# Substitutions in a nanobody against a halobacterial pterin-binding domain-containing protein

The target is a pterin-binding domain-containing protein from Halobacteria.

Target sequence: MTRDELANASDLLESAAETTSGDAADRLTEIASQIERLATADRGPDHGRLARWQNALGEVKADVDEATGETIEEALDAIVAYRSTVDGV

Starting nanobody, numbered sequentially along the chain: EVQLVESGGGLVQPGRSLTLSCAASGFRFINFATGWYRQAPGKQRELVAAILRDTTNYADSVKGRFTISRDNAKNSIYLQMNSLRPEDTALYYCARIRIRRGGRTPNVWGQGTQVTVSS

Structure prediction before any mutation:
């Protein structure tokens, strides 16, 4: 089972990582890997995990150029869409 | 739903030109590595041209003859193929290319459009 919004977010973040360099690229790649793993795991990420990803991506967005930042924002939109389907809080 | 639809293939004589088009739905081309692959009979699919943002790359066999482009308003990519040769004969696929550490792997494909270059 694949959680499509998370898989899309992971793909967007890998693309963003290719358009930047250094620590920003490394952080994007790591977050994309974490999202990909939970996109196919038996249990999806909870609200706490999702919030940590959103916060980390907001920090990276501030360190990259505008075009890369727009790609990160689309990934954030996909994460928000997934988060709207998660019960609780 | 993510979909890619190719068009523009056909039968052409050597030395002539052809333009392939690929329209996407469910995602925007500007956010992803995308491009064109081709598969000749009995061969593996091979990358022809790719685009990510404003960066392009090409297989050596097509450099100087083929040009990839993207139209953001139409959410489409194109392959302009000039100076066509019989060895360009293949089924041409539009693809979205997944980037992972260690390489690029296409993971969304269109159905393909046939290009045949023959006298």
């Amino acid at each position: 089972m694949t959680r499509d919004e998370l898989a899309n977010a992971s793909d967007l973040l890998e693309s963003a990582a290719e358009t930047t360099s250094g620590d920003a690229a490394d952080r994007l790649t790591e977050i994309a890997s974490q999202i990909e793993r939970l996109a196919t795991a038996d249990r999806g990420p909870d609200h706490g995990r999702l919030a940590r990803w959103q916060n980390a991506l907001g920090e990276v967005k501030a360190d990259v150029d505008e075009a890369t930042g727009e790609t990160i924002e689309e990934a954030l939109d996909a994460i928000v869409a997934y988060r709207s389907t998660v019960d609780g809080v | 739903e993510v979909q890619l639809v190719e068009s523009g293939g056909g039968l052409v004589q050597p030395g002539r030109s052809l333009t392939l088009s690929c329209a996407a739905s469910g995602f925007r081309f500007i956010n992803f590595a995308t491009g064109w692959y081709r598969q000749a009979p009995g061969k593996q699919r091979e990358l022809v041209a790719a685009i990510l943002r404003d960066t392009t790359n090409y297989a050596d066999s097509v450099k100087g003859r083929f040009t990839i482009s993207r139209d953001n308003a139409k959410n489409s990519i194109y392959l302009q193929m000039n100076s066509l040769r019989p060895e360009d004969t293949a089924l041409y696929y539009c693809a979205r290319i997944r980037i992972r550490r260690g390489g690029r792997t296409p993971n969304v494909w269109g159905q393909g459009t046939q290009v045949t270059v023959s006298s």

All structures and binding effects here come from computation rather than measurement.

1. Consider Phe32 to Tyr, in the binder's CDR1. Relative to the starting design, our reference until something beats it, predicted affinity is lowered. Phe32 rests against the target's Asp11 and Leu12. Tyrosine adds only a hydroxyl, but the variant cannot be placed reliably, so the contacts do not explain the loss.

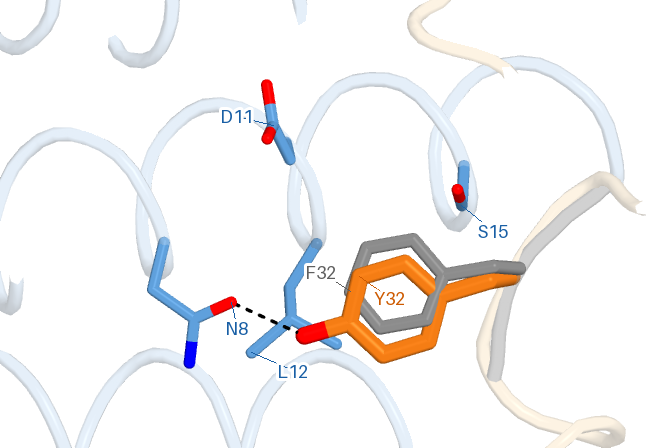
Phe32 to Tyr, with the old side chain gray, the new one orange, and target residues Asn8, Asp11, Leu12 and Ser15 blue. In every panel, a dashed line is a polar contact in that particular model; some don't hold up in repeat predictions, and the text doesn't count them.

2. With Arg53 to Lys in CDR2, predicted binding goes down. The arginine lies against the target's Thr19 and Ala67 and hydrogen-bonds to Thr71 and the Ala67 backbone. Lysine keeps the charge but gives no dependable pose, suggesting that the guanidinium's reach and multiple donors matter.

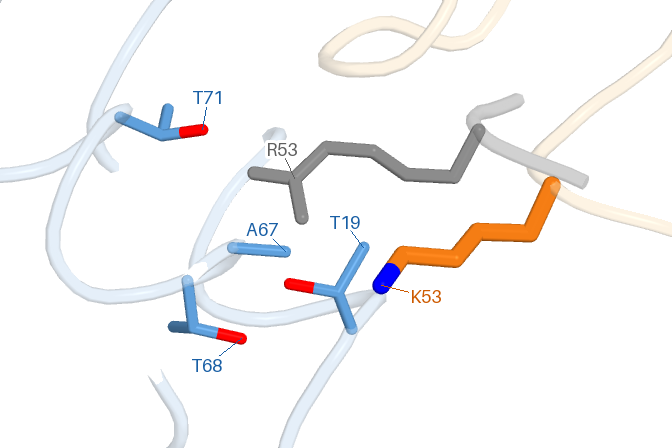
Arg53 to Lys, with target Thr19, Ala67, Thr68 and Thr71.

3. Modelled binding for the Arg98 to Asn variant, in CDR3, seems far weaker than for the reference. Arg98 forms salt bridges with the target's Asp11 and Glu36. The variant's placement is uncertain, but a short, neutral amide presumably cannot replace a cation between two carboxylates.

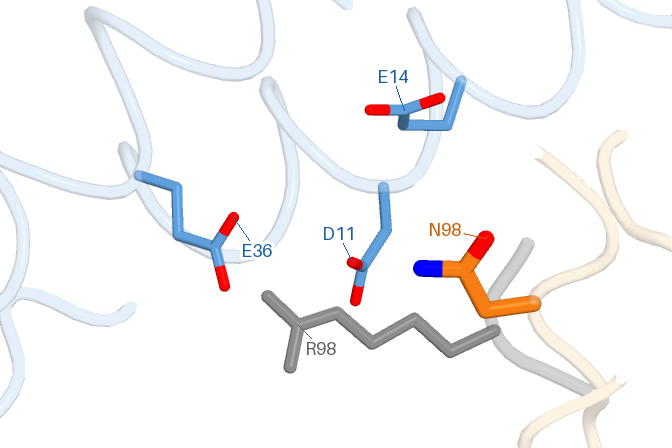
Arg98 to Asn, overlaid on the reference pose, with target Asp11, Glu14 and Glu36.

4. Against the reference, Arg98 to Tyr likely loses heavily on predicted binding. Again no convincing complex emerges. Tyrosine offers bulk and a donor but no charge, so I infer that the target's acidic pair needs more than a large polar neighbour.

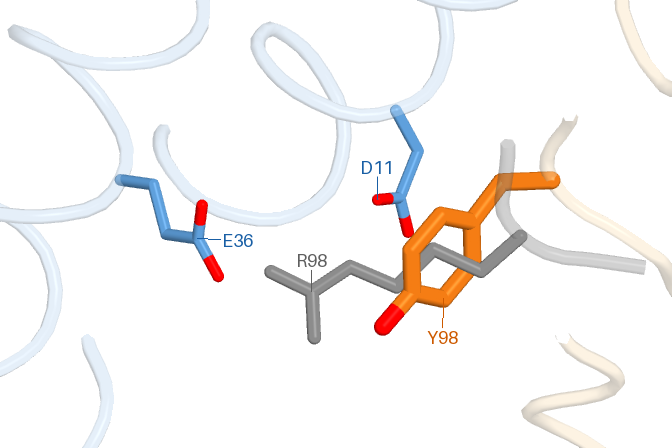
Arg98 to Tyr, overlaid on the reference pose, with target Asp11 and Glu36.

5. The Leu52 to Gln variant, in CDR2, is expected to lose affinity. Leu52 sits against the target's Glu18 and Thr19, polar residues that nonetheless offer methylene and methyl groups for packing. An amide may suit that surface less well, though there is no trustworthy pose to check.

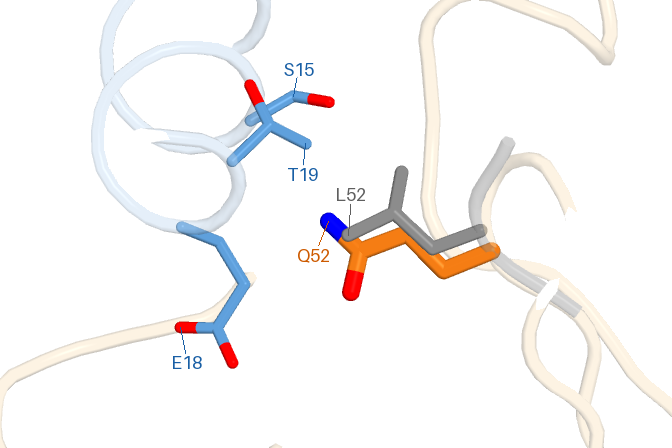
Leu52 to Gln, with target Ser15, Glu18 and Thr19.

6. Take Arg101 to Pro in CDR3. Computed affinity falls below that of the reference. Arg101 has no persistent target contact and the variant has no settled pose, so the cause is unclear. Proline may restrict the loop unfavourably, or the lost charge may matter near this acidic target.

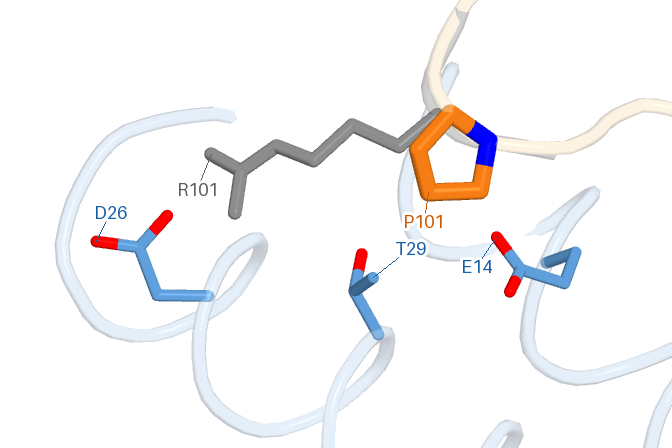
Arg101 to Pro, with target Glu14, Asp26 and Thr29.

7. With Asn31 to Tyr in CDR1, predicted binding drops sharply. Asn31 touches the target's Leu12 and hydrogen-bonds to Thr71 and Glu74, with a backbone hydrogen bond to Ser15. The variant cannot be positioned with confidence; perhaps the phenol is too long for this spot between helices. The starting design remains the reference.

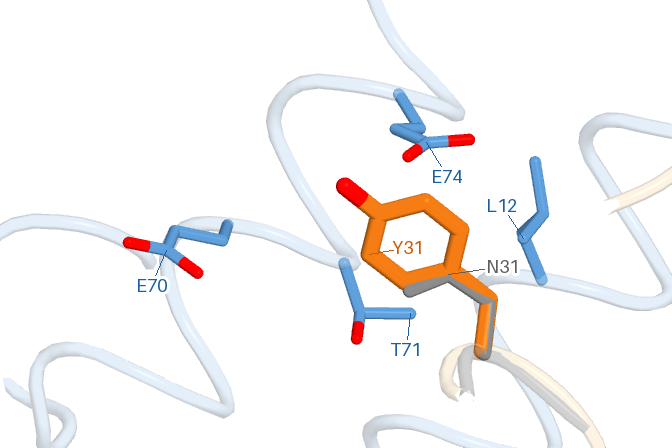
Asn31 to Tyr, overlaid on the reference pose, with target Leu12, Glu70, Thr71 and Glu74.

8. Computed binding for the Asn31 to His variant seems far stronger than for the reference. His31 keeps the contacts with the target's Leu12, Ser15 and Thr71, gives up the hydrogen bond to Glu74, and now packs against Glu70, Thr71 and Glu74. The compact imidazole probably fills the site better while still hydrogen-bonding. Elsewhere, binder Arg28 loses its salt bridge to Glu74, and binder Arg100 loses its hydrogen bond to Ser10 and salt bridge to Glu14, but the packing apparently outweighs this. The variant becomes the reference.

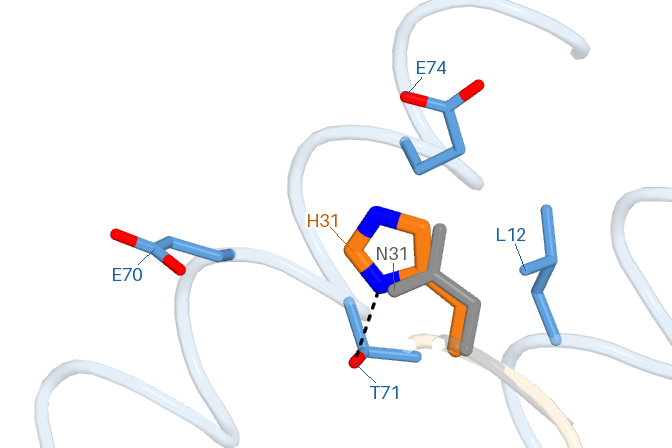
Asn31 to His, with target Leu12, Glu70, Thr71 and Glu74.

9. Against this new reference, Phe32 to Tyr likely wins on predicted binding. The ring stays on the target's Leu12 and trades its packing against Asp11 for a hydrogen bond to Asn8. The same substitution loses in trial 1, and the backgrounds differ only at position 31, so His31 may seat the loop where the hydroxyl can find a partner. Tyr32 is carried forward with His31.

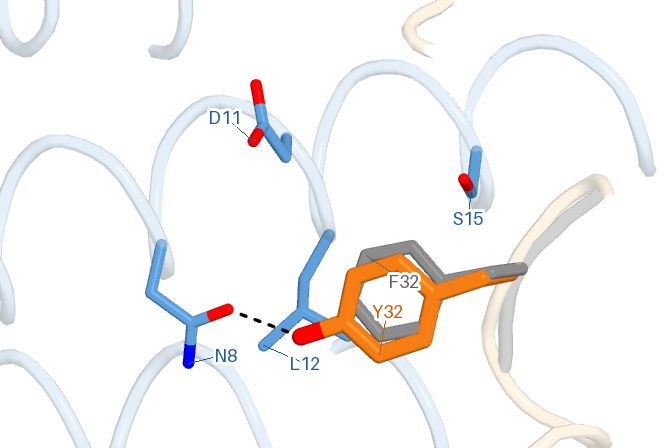
Phe32 to Tyr, with target Asn8, Asp11, Leu12 and Ser15.

10. The Ile99 to Leu variant, in CDR3, is predicted to lose affinity. Ile99 leans on the target's Glu18, and leucine reaches Glu14 as well. Binder Asn107 gains a hydrogen bond to Asp11, but two salt bridges disappear, from binder Arg100 to Asp11 and binder Arg104 to Glu18. Moving the side-chain branch seems to rearrange the loop at the expense of its charge pairs.

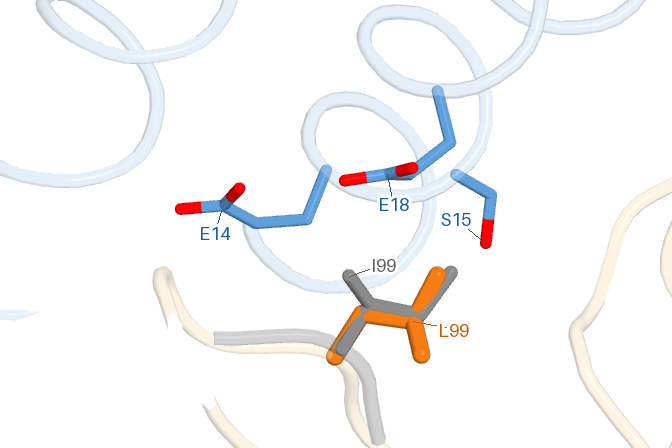
Ile99 to Leu, with target Glu14, Ser15 and Glu18.

11. Consider Tyr32 to Ile. Relative to the reference, modelled affinity is greatly lowered. Isoleucine contacts the target's Asp11 in place of Asn8 and Leu12. The binder also loses His31's backbone hydrogen bond to Ser15 and the same two salt bridges as in trial 10. New contacts from binder Arg96 to Asn8, and from binder Arg98 to Ser10 and Glu36, do not compensate. An aromatic ring on Leu12 probably helps align the wider interface.

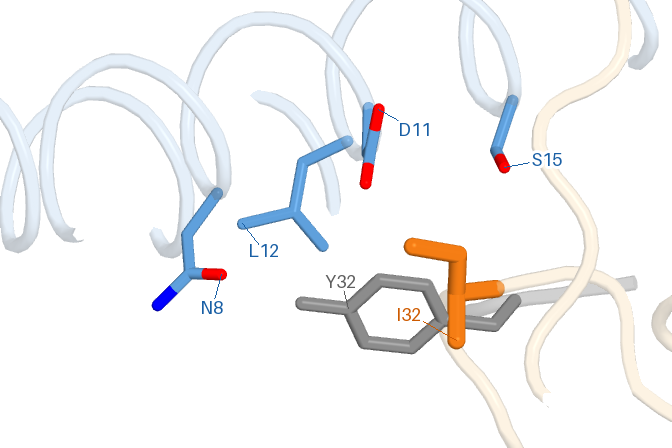
Tyr32 to Ile, with target Asn8, Asp11, Leu12 and Ser15.

12. With Arg53 to Thr, computed binding goes down steeply. In the current reference, Arg53 lies across the target's Thr19 and Ala67. The variant has no reliable pose, but threonine is probably too short to span them. Together with the lysine result, this points to a preference for arginine itself.

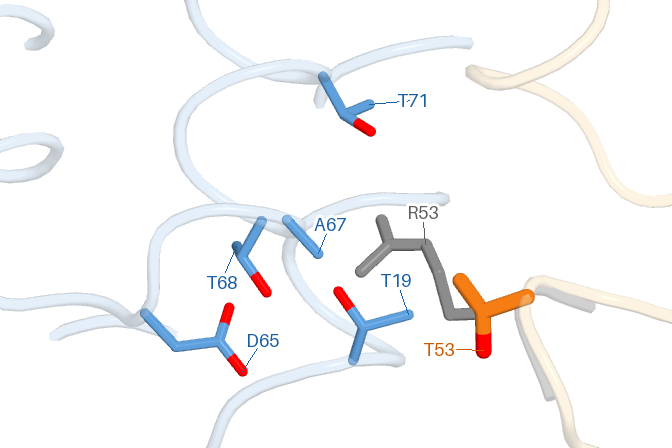
Arg53 to Thr, overlaid on the reference pose, with target Thr19, Asp65, Ala67, Thr68 and Thr71.

13. Predicted binding strength for the His31 to Tyr variant seems far lower than for the reference. Histidine engages the target's Leu12, Ser15, Glu70, Thr71 and Glu74, whereas tyrosine holds no lasting contact. As in trial 7, the site appears unable to accommodate the larger ring, so aromatic character alone is not enough.

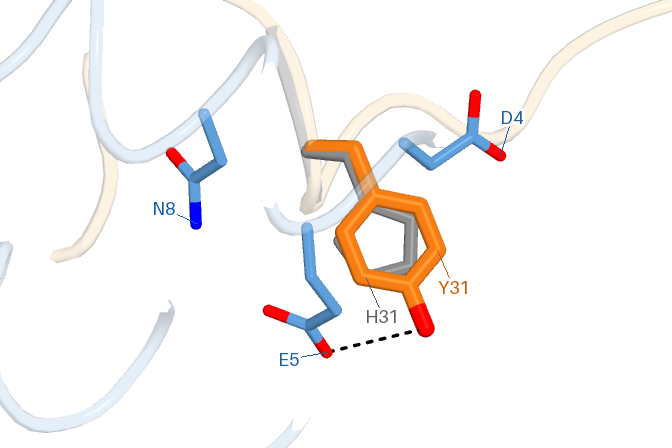
His31 to Tyr, with the old binder overlaid on the new pose beside target Asp4, Glu5 and Asn8.

14. Against the reference, Arg96 to His in CDR3 likely loses by a wide margin on modelled binding. Arg96 only grazes the target's Asn8 and Asp11 here, although it forms a salt bridge with Asp11 in the starting design. The variant's pose is unresolved, and such light contacts do not account for so large a loss.

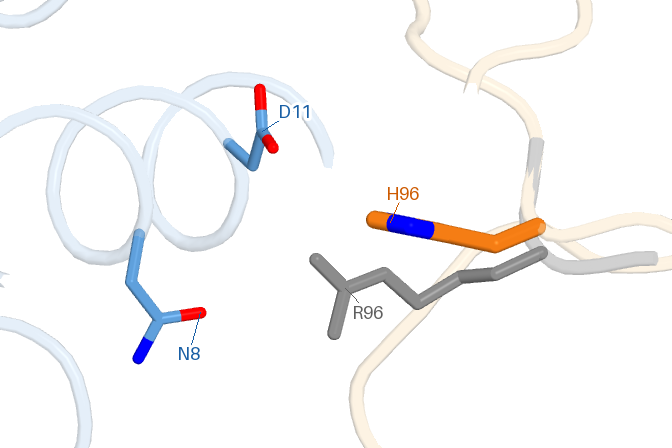
Arg96 to His, with target Asn8 and Asp11.

15. The Arg96 to Thr variant is expected to lose a great deal of affinity. It too lacks a credible pose. Since both a ring and a small polar side chain fare poorly, I suspect that arginine supplies useful charge near the target's Asp11 or supports the shape of CDR3.

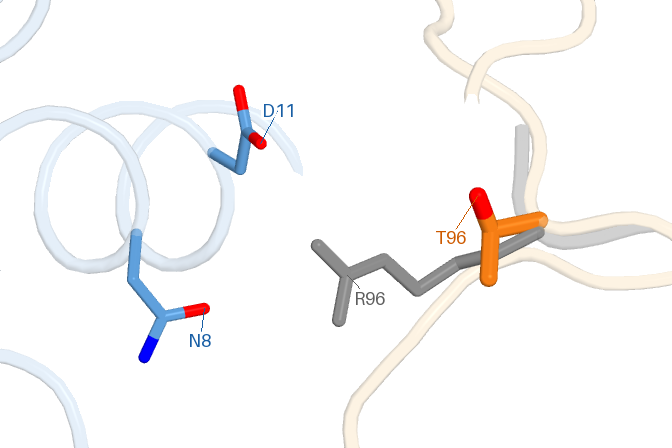
Arg96 to Thr, overlaid on the reference pose, with target Asn8 and Asp11.

16. Take Gly103 to Asp in CDR3. Relative to the reference, predicted affinity is raised. Neither residue touches the target consistently, but binder Arg101 gains a backbone hydrogen bond to the target's Glu14. The effect is probably indirect, with the replacement of a flexible glycine favouring a loop shape that fits the helix. Asp103 joins the reference.

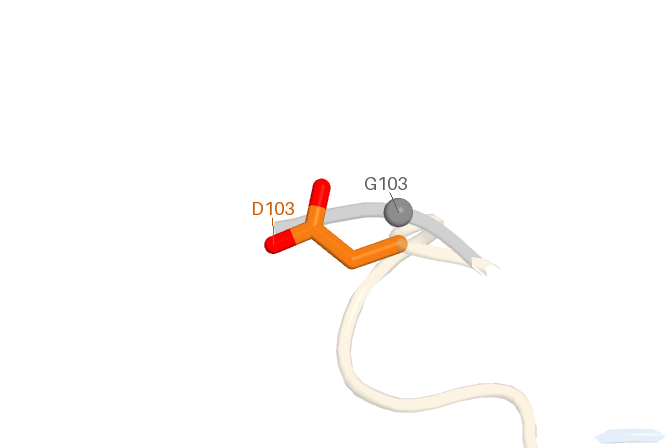
Gly103 to Asp, with no target residue near enough to be drawn.

17. With Arg104 to Glu in CDR3, modelled binding goes down. The salt bridge to the target's Glu18 is lost, and the new glutamate, plausibly repelled, finds no stable partner. Binder Arg96 and Arg98 gain salt bridges to Asp11 and Glu36 respectively, and binder Arg100 shifts its packing from Glu36 to Glu14. Meanwhile, binder Ile99 and Arg101 both let go of Glu14. Arg104 is kept.

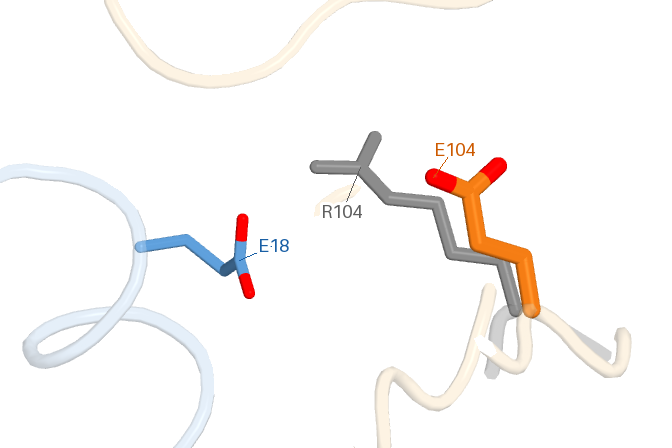
Arg104 to Glu, with target Glu18.

The best design of the series carries Asn31 to His, Phe32 to Tyr and Gly103 to Asp. It is predicted to bind far better than the start, and its interface is modelled with confidence.

Its sequence: EVQLVESGGGLVQPGRSLTLSCAASGFRFIHYATGWYRQAPGKQRELVAAILRDTTNYADSVKGRFTISRDNAKNSIYLQMNSLRPEDTALYYCARIRIRRGDRTPNVWGQGTQVTVSS

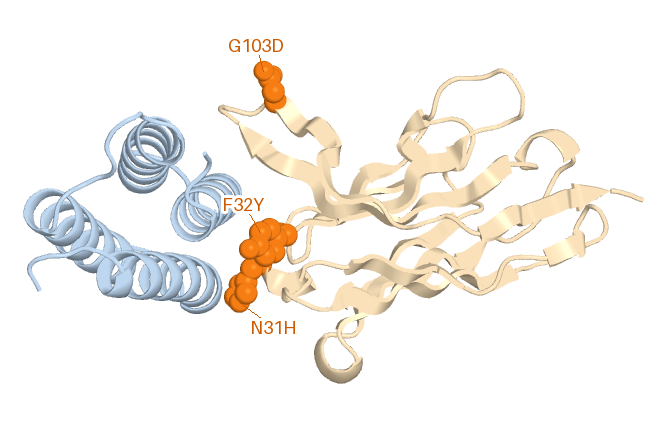
The whole final complex, with the target pale blue, the binder pale orange, and the substituted His31, Tyr32 and Asp103 side chains as orange spheres.

For this target, the predictions favour a closely fitted CDR1. Position 31 does best with histidine, a compact polar ring set among the target's Leu12, Glu70, Thr71 and Glu74. Position 32 wants an aromatic ring on Leu12, with tyrosine preferred only alongside His31. In CDR2, they favour nonpolar Leu52 against the target's Glu18 and Thr19, and the long Arg53, which in the best design spans Thr19 and Ala67 and reaches Asp65 and Thr68.

In CDR3, they favour arginines at 96, 98, 100 and 104, facing the target's acidic Asp11, Glu18 and Glu36, with Ile99 packed against Glu14 and Glu18. An acid is welcome at 103, away from direct contact, but not at 104. The predictions also argue against tyrosine at 31, isoleucine at 32 and proline at 101, and against assuming that conservative substitutions, such as lysine at 53 or leucine at 99, come free.